Student: How does an antibody grip a surface where acidic side chains, arginines and aromatic rings lie close together? A charge that suits one patch may be repelled by the next.

The target is a (2Fe-2S)-binding protein from Paenibacillaceae: MLDLKGRKMHKQVESIIGQSILDIALKNDLDWGFSCTRGTCARCRCIVETGREFLAEPSDEEWDRLEEEELEQGYRLACQAIVRTDGTIVAINKPYF

The starting binder is an antibody Fv: VH: QVQLVQSGAEVKKPGASVKVSCKASGYNILMSRIHWVRQAPGQGLEWMGRINVGVGIIKYAPRLQDRVTMTRDTSTSTVYMELSSLRSEDTAVYYCARADLLGDGSIDVWGQGTTVTVSS VL: DVVMTQSPLSLPVTLGQPASISCKSSQSLSGSRSTINLNWFQQRPGQSPRRLIYKVSNRASGVPDRFSGSGSGTDFTLKISRVEAEDVGVYYCMQSSRLPDTFGQGTRLEIK

A model of the two together, with the target as the first chain:
């Protein structure tokens, strides 16, 4: 189960192993910010409040664009945050201002 | 067109401080890291540090961390580097350089440079 | 700190001939990540540096295809397949894989 908060929308949706948080948000018509799906920008940035352990480790693209402190706090790029195992994940789209 | 425009040349005495500005245009400065790099006359490039403008996190070169301060003013799309307790060895051209977080994350645009001369 | 060592420091080249610049890091730039943040910059006389290559081998937009980068681990190379007059300047490698970011000493390319 994913609890996803886009820019103005909030939905609880089914988890899909092997898909990114962004893919799942878009499949469920959430208003998640993005401009690419390859992690070459930070518009899909999110804070994972719960369930970081169910996501794949941060990608090289995430390390290039997020500070170590941000990753430690649970920030991810939603297009790179792949669901690895089943579990409850809470994520909020948090683009830079 | 993305540009970084730096403040003008400075002449300082030993023991003084200098504050160099770097104003960004043509993109949203919040989506970048700004690096500061200096080059003494006839010498190579020395990395001084960087600021993530969006979140305000700063990384300083350890050799300079006691004397360098980086700040931002997002309302004017400007970042600053201040170097205190100046010595003659600090005579250099000081560059700001952008790493675009909407791009590949590497330095891609440089300012024109600011000459700082430290002499008695 | 990762020390970046360039060789040669001075590189006189005949127009139209190839040039090769070595950059060696004191530590492997590979960590748990597959991407190596090793970049090359060109500084023409009297100008600010400009980006040539990022992440070892990616050519920046507007950079001629006679420039190429390669390498892994600790050993990296910038190649110019046919040197032109406009290539005169100083070339720097830079790593940003391990803080603090560090530059090589520079290689001055001149036409003989």

Tutor: The site combines a largely helical, acidic stretch, from target D60 to E70, with loops carrying target C41, A42, R43, Y96 and F97. Numbering is sequential along each chain, not by an antibody scheme. The structures and every shift in binding are computed predictions, unconfirmed by measurement. Each candidate is compared with the parent, meaning the best design so far.

Student: Does heavy-chain G105V favour or disfavour binding?

Tutor: It is predicted to favour binding. The glycine in CDR-H3 has no lasting contact, whereas valine rests against target D64 and R65. A small branched side chain probably fills unused space there, and may also stiffen the loop. This candidate becomes the parent.

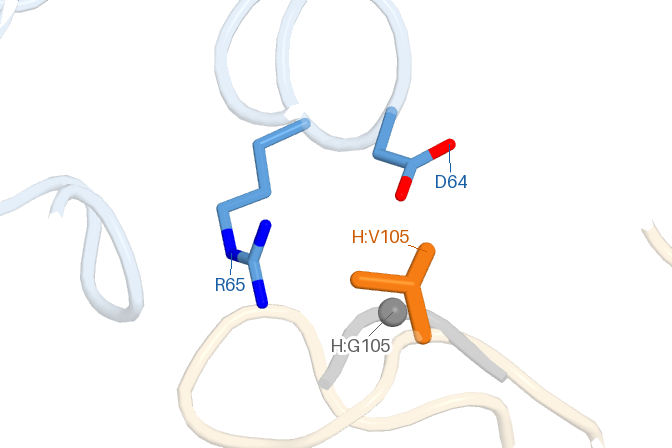
Heavy-chain G105V beside target D64 and R65, with the old residue in gray, the new one in orange and the target's residues in blue. Dashes in these pictures mark polar contacts in a single prediction; a bond that most other predictions lack is treated as absent in the text.

Student: Is the interaction likely to be reinforced by heavy-chain G56D?

Tutor: No, it is predicted to stay much as it is. Neither glycine nor aspartate keeps hold of the target from this CDR-H2 position, so the added charge has no evident partner. The parent stands.

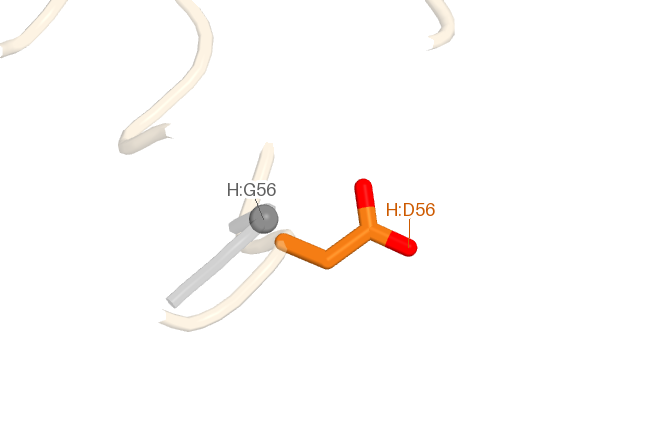
Heavy-chain G56D, with no target residue near enough to be drawn.

Student: For binding, is heavy-chain V55K an upgrade or a downgrade?

Tutor: A predicted downgrade. This CDR-H2 valine lies against target E70 and Y96. Lysine keeps those contacts but brings its positive charge near target R45. Repulsion is the likely cost, even with a glutamate alongside, and valine stays.

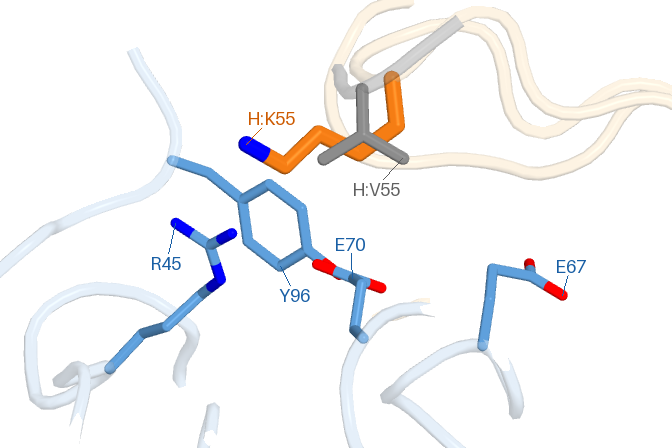
Heavy-chain V55K among target R45, E67, E70 and Y96.

Student: Comment on whether heavy-chain R50K favours or disfavours binding.

Tutor: It does neither, as modelled. The CDR-H2 arginine forms a salt bridge with target E67, while lysine finds no stable partner. Heavy-chain N28 and L30 also lose their packing against target F97. The contacts do not explain why these losses cost so little. The parent keeps arginine.

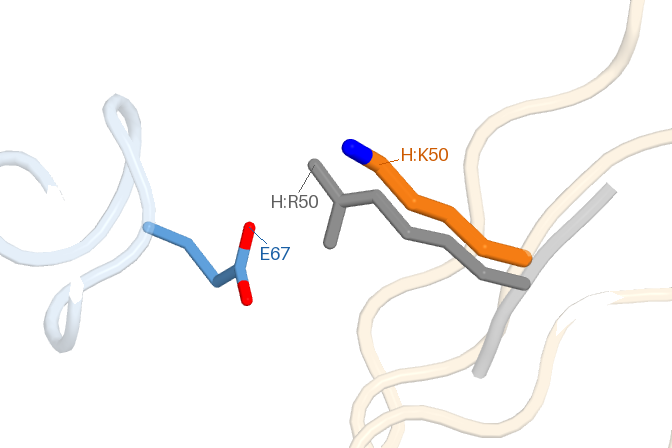
Heavy-chain R50K with target E67.

Student: Is heavy-chain L30D likely to reinforce the interaction?

Tutor: No, little change is expected. Leucine in CDR-H1 leans on the ring of target F97, and aspartate only grazes target Y96. That hydrophobic contact therefore seems dispensable, though the replacement earns no place in the parent.

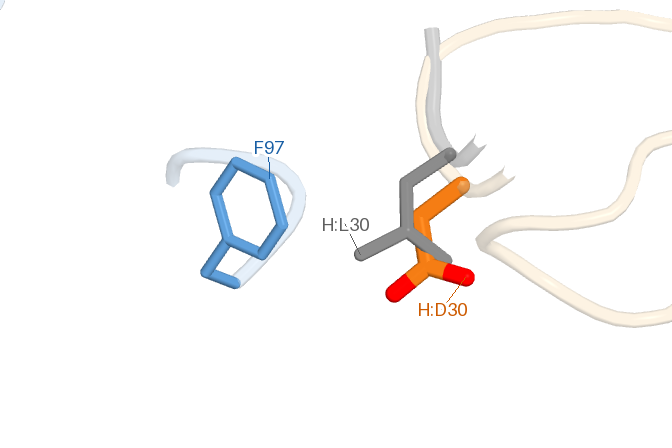
Heavy-chain L30D with target F97.

Student: Upgrade or downgrade for heavy-chain N28V?

Tutor: Neither; the prediction is a sideways move. In the parent, this CDR-H1 asparagine already sits against target F97, and valine does the same. Making that contact more hydrophobic apparently adds little, so asparagine remains.

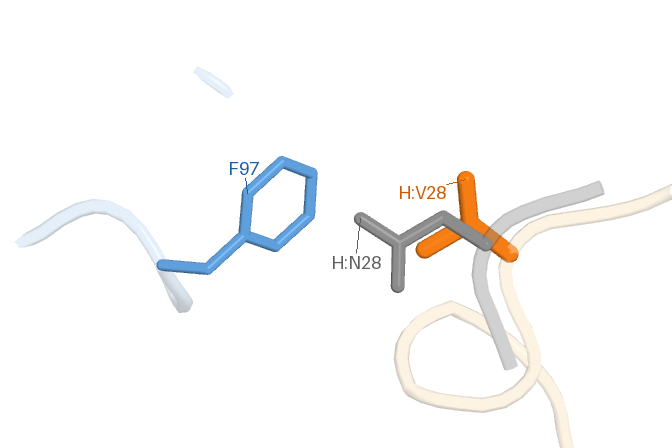
Heavy-chain N28V next to target F97.

Student: Does heavy-chain N52Y work for or against binding?

Tutor: Against it, by the prediction. The CDR-H2 asparagine lies against target E67 and hydrogen-bonds to it. Tyrosine contacts target E67 and Y96, but its hydrogen bond goes to the backbone of target R65 instead. Light-chain R33 gains a salt bridge with target D64, while heavy-chain N28 leaves target F97 and heavy-chain M31 leaves target A42. The bulky ring may shift the whole fit, and it is not kept.

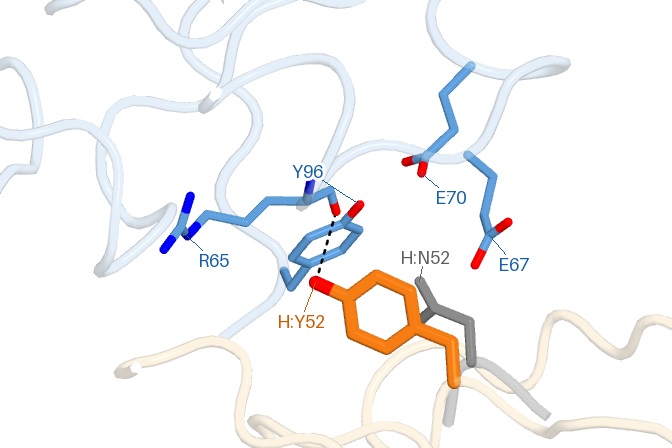
Heavy-chain N52Y among target R65, E67, E70 and Y96.

Student: Would heavy-chain N52R reinforce the interaction?

Tutor: No, it is predicted to undermine it. Arginine packs against target E67 and Y96, making a salt bridge with the first and a hydrogen bond with the second. Yet heavy-chain N28 and L30 come away from target F97, and heavy-chain V55 from target E70. Both large replacements make local contacts while disturbing others, which suggests that the compact asparagine fits better. It stays.

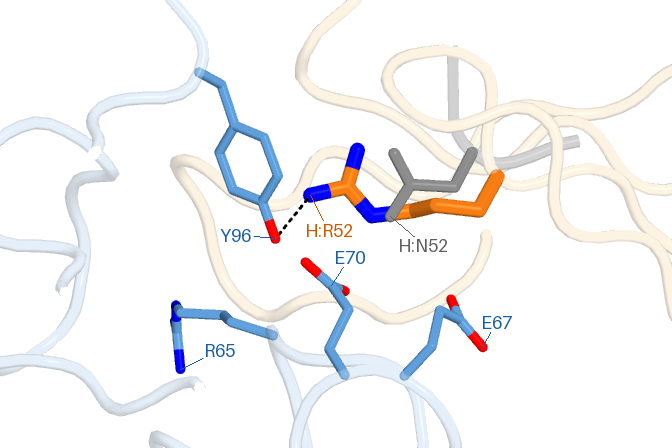
Heavy-chain N52R among target R65, E67, E70 and Y96.

Student: Is the heavy-chain L101D candidate an upgrade or a downgrade?

Tutor: A large predicted downgrade. Leucine and aspartate both hydrogen-bond to target R65 through their backbone, and heavy-chain R33 even gains a bond to the backbone of that target residue. These contacts do not account for the drop. One possibility is that this CDR-H3 position is too sheltered for a carboxylate, which pays heavily to shed water and gets no salt bridge here. Leucine is retained.

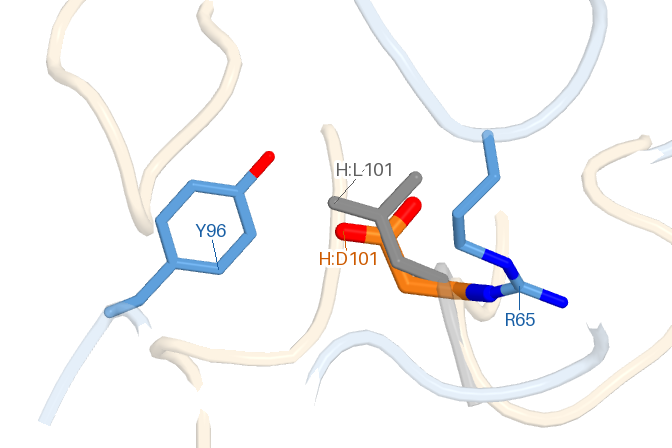
Heavy-chain L101D with target R65 and Y96.

Student: Is binding favoured or disfavoured by heavy-chain D104E?

Tutor: Neither, in the prediction. The CDR-H3 aspartate only brushes target R65, and the longer glutamate settles on nothing. Heavy-chain L30 loses its contact with target F97, again at little apparent cost. The parent is unchanged.

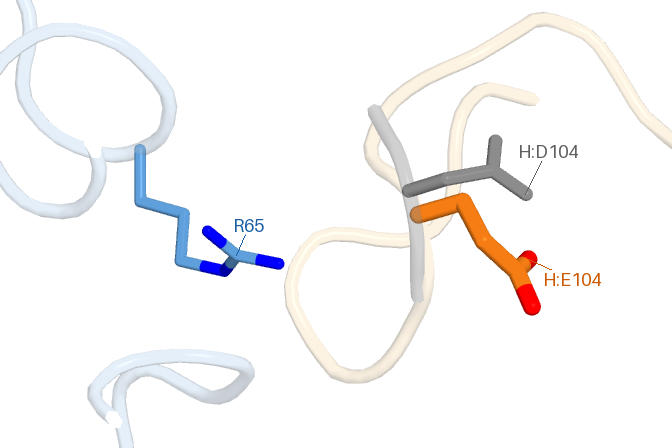
Heavy-chain D104E with target R65.

Student: Is the interaction likely to be reinforced by heavy-chain M31R?

Tutor: No, it is expected to remain about level. Methionine in CDR-H1 spans target A42, Y96 and F97. Arginine keeps only the phenylalanine contact and approaches the like charge of target R43. That looks unfavourable, so the contacts leave the neutral result unexplained. Methionine stays.

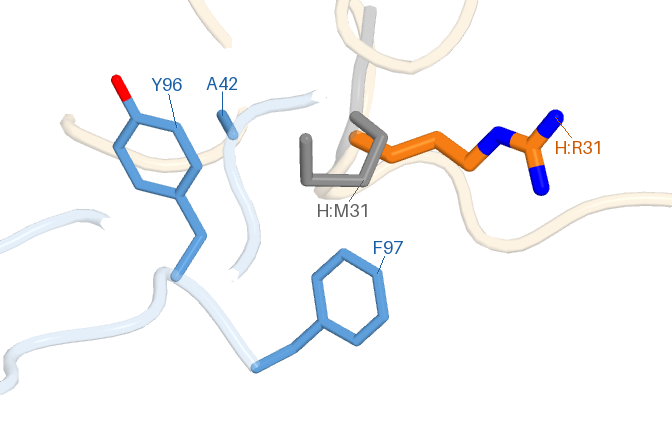
Heavy-chain M31R with target A42, Y96 and F97.

Student: For binding, is heavy-chain L102D a step up or down?

Tutor: A predicted step up. The CDR-H3 leucine touches target C41, whereas aspartate forms a salt bridge with target R43. The charge pair plausibly outweighs both the lost packing and a lost hydrogen bond from light-chain T35 to target D60. The same substitution fares very differently at heavy-chain position 101, where it forms no such pair. This candidate becomes the parent, carrying heavy-chain L102D+G105V.

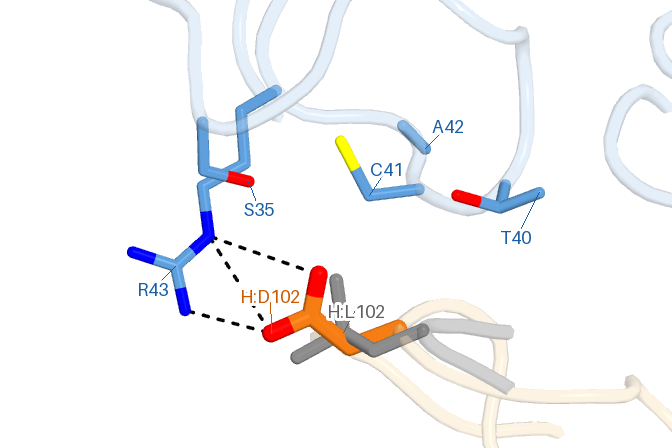
Heavy-chain L102D with target S35, T40, C41, A42 and R43.

Student: Does heavy-chain R33Y favour or disfavour binding?

Tutor: It is predicted to disfavour binding strongly. This CDR-H1 arginine both hydrogen-bonds to the backbone of target D64 and forms a salt bridge with target E67. Tyrosine merely skims target D64, R65, L66 and E67. Light-chain T35 regains its bond to target D60, but that seems poor compensation for losing a charged anchor. Arginine is kept.

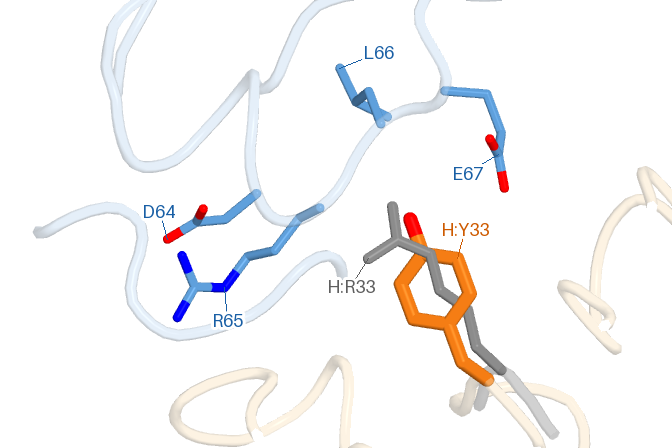
Heavy-chain R33Y beside target D64, R65, L66 and E67.

Student: Is heavy-chain R33H likely to reinforce the interaction?

Tutor: No, the modelled interaction is undermined. Histidine makes neither of the arginine's bonds and has only a glancing contact with target E67. It is shorter and mostly uncharged at neutral pH. Taken with tyrosine, it suggests that this position needs both reach and positive charge. The parent holds.

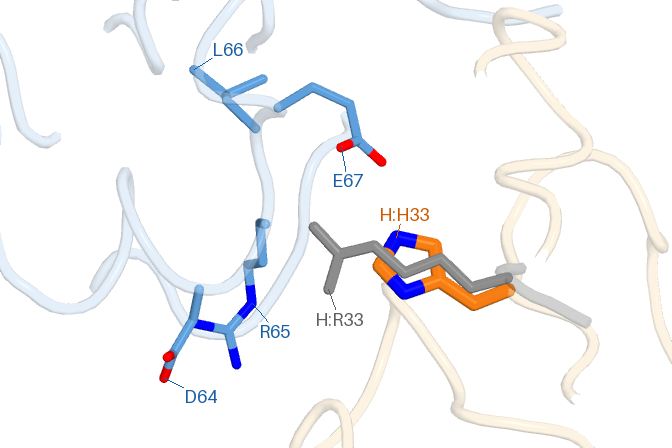
Heavy-chain R33H beside target D64, R65, L66 and E67.

Student: Is heavy-chain K59H an upgrade or a downgrade?

Tutor: Neither; it is computed to be a sideways move. The CDR-H2 lysine's salt bridge with target E69 gives way to a hydrogen bond from histidine to the same residue. A polar partner may be enough there. The parent keeps lysine.

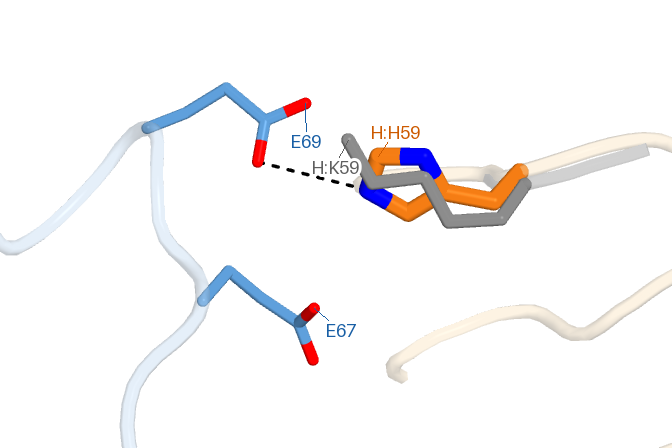
Heavy-chain K59H with target E67 and E69.

Student: Which design comes out best overall?

Tutor: Heavy-chain L102D+G105V. It is predicted to bind far better than the start, with moderate confidence in the modelled interface.

Its sequence is: VH: QVQLVQSGAEVKKPGASVKVSCKASGYNILMSRIHWVRQAPGQGLEWMGRINVGVGIIKYAPRLQDRVTMTRDTSTSTVYMELSSLRSEDTAVYYCARADLDGDVSIDVWGQGTTVTVSS VL: DVVMTQSPLSLPVTLGQPASISCKSSQSLSGSRSTINLNWFQQRPGQSPRRLIYKVSNRASGVPDRFSGSGSGTDFTLKISRVEAEDVGVYYCMQSSRLPDTFGQGTRLEIK

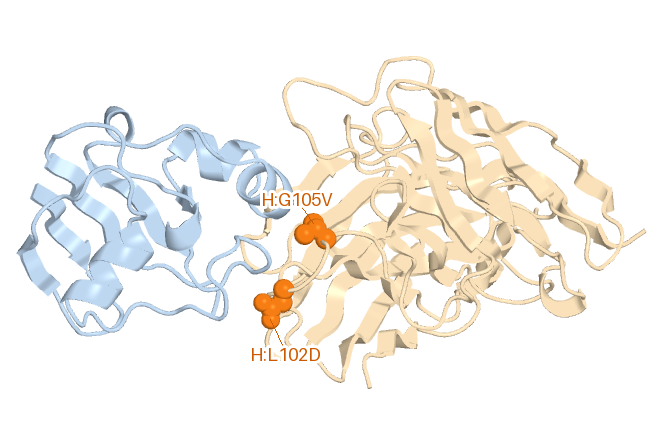
The whole final complex, with the target in pale blue, the binder in pale orange and the heavy-chain L102D+G105V side chains as orange spheres.

Student: What does this target want from a binder?

Tutor: The predictions favour arginine at heavy-chain 33, linking target D64 and E67, and a compact hydrogen-bonding asparagine at heavy-chain 52, also facing target E67. In CDR-H3 they favour leucine at heavy-chain 101 against target R65, valine at heavy-chain 105 against target D64 and R65, and aspartate at heavy-chain 102 to pair with target R43. Valine suits heavy-chain 55, beside target E70 and Y96.

Light-chain R33, S34, N37 and K55 cover target D60, W63 and D64, but no candidate tests them. Heavy-chain 28, 30, 31, 50, 56, 59 and 104 each tolerate the replacement tried, without predicted gain.

The predictions argue against tyrosine or histidine at heavy-chain 33, bulk at heavy-chain 52, lysine at heavy-chain 55 and aspartate at heavy-chain 101. Overall, they favour modest hydrophobic side chains against the target, with added charge where it can reach an opposite charge while leaving the surrounding fit largely intact.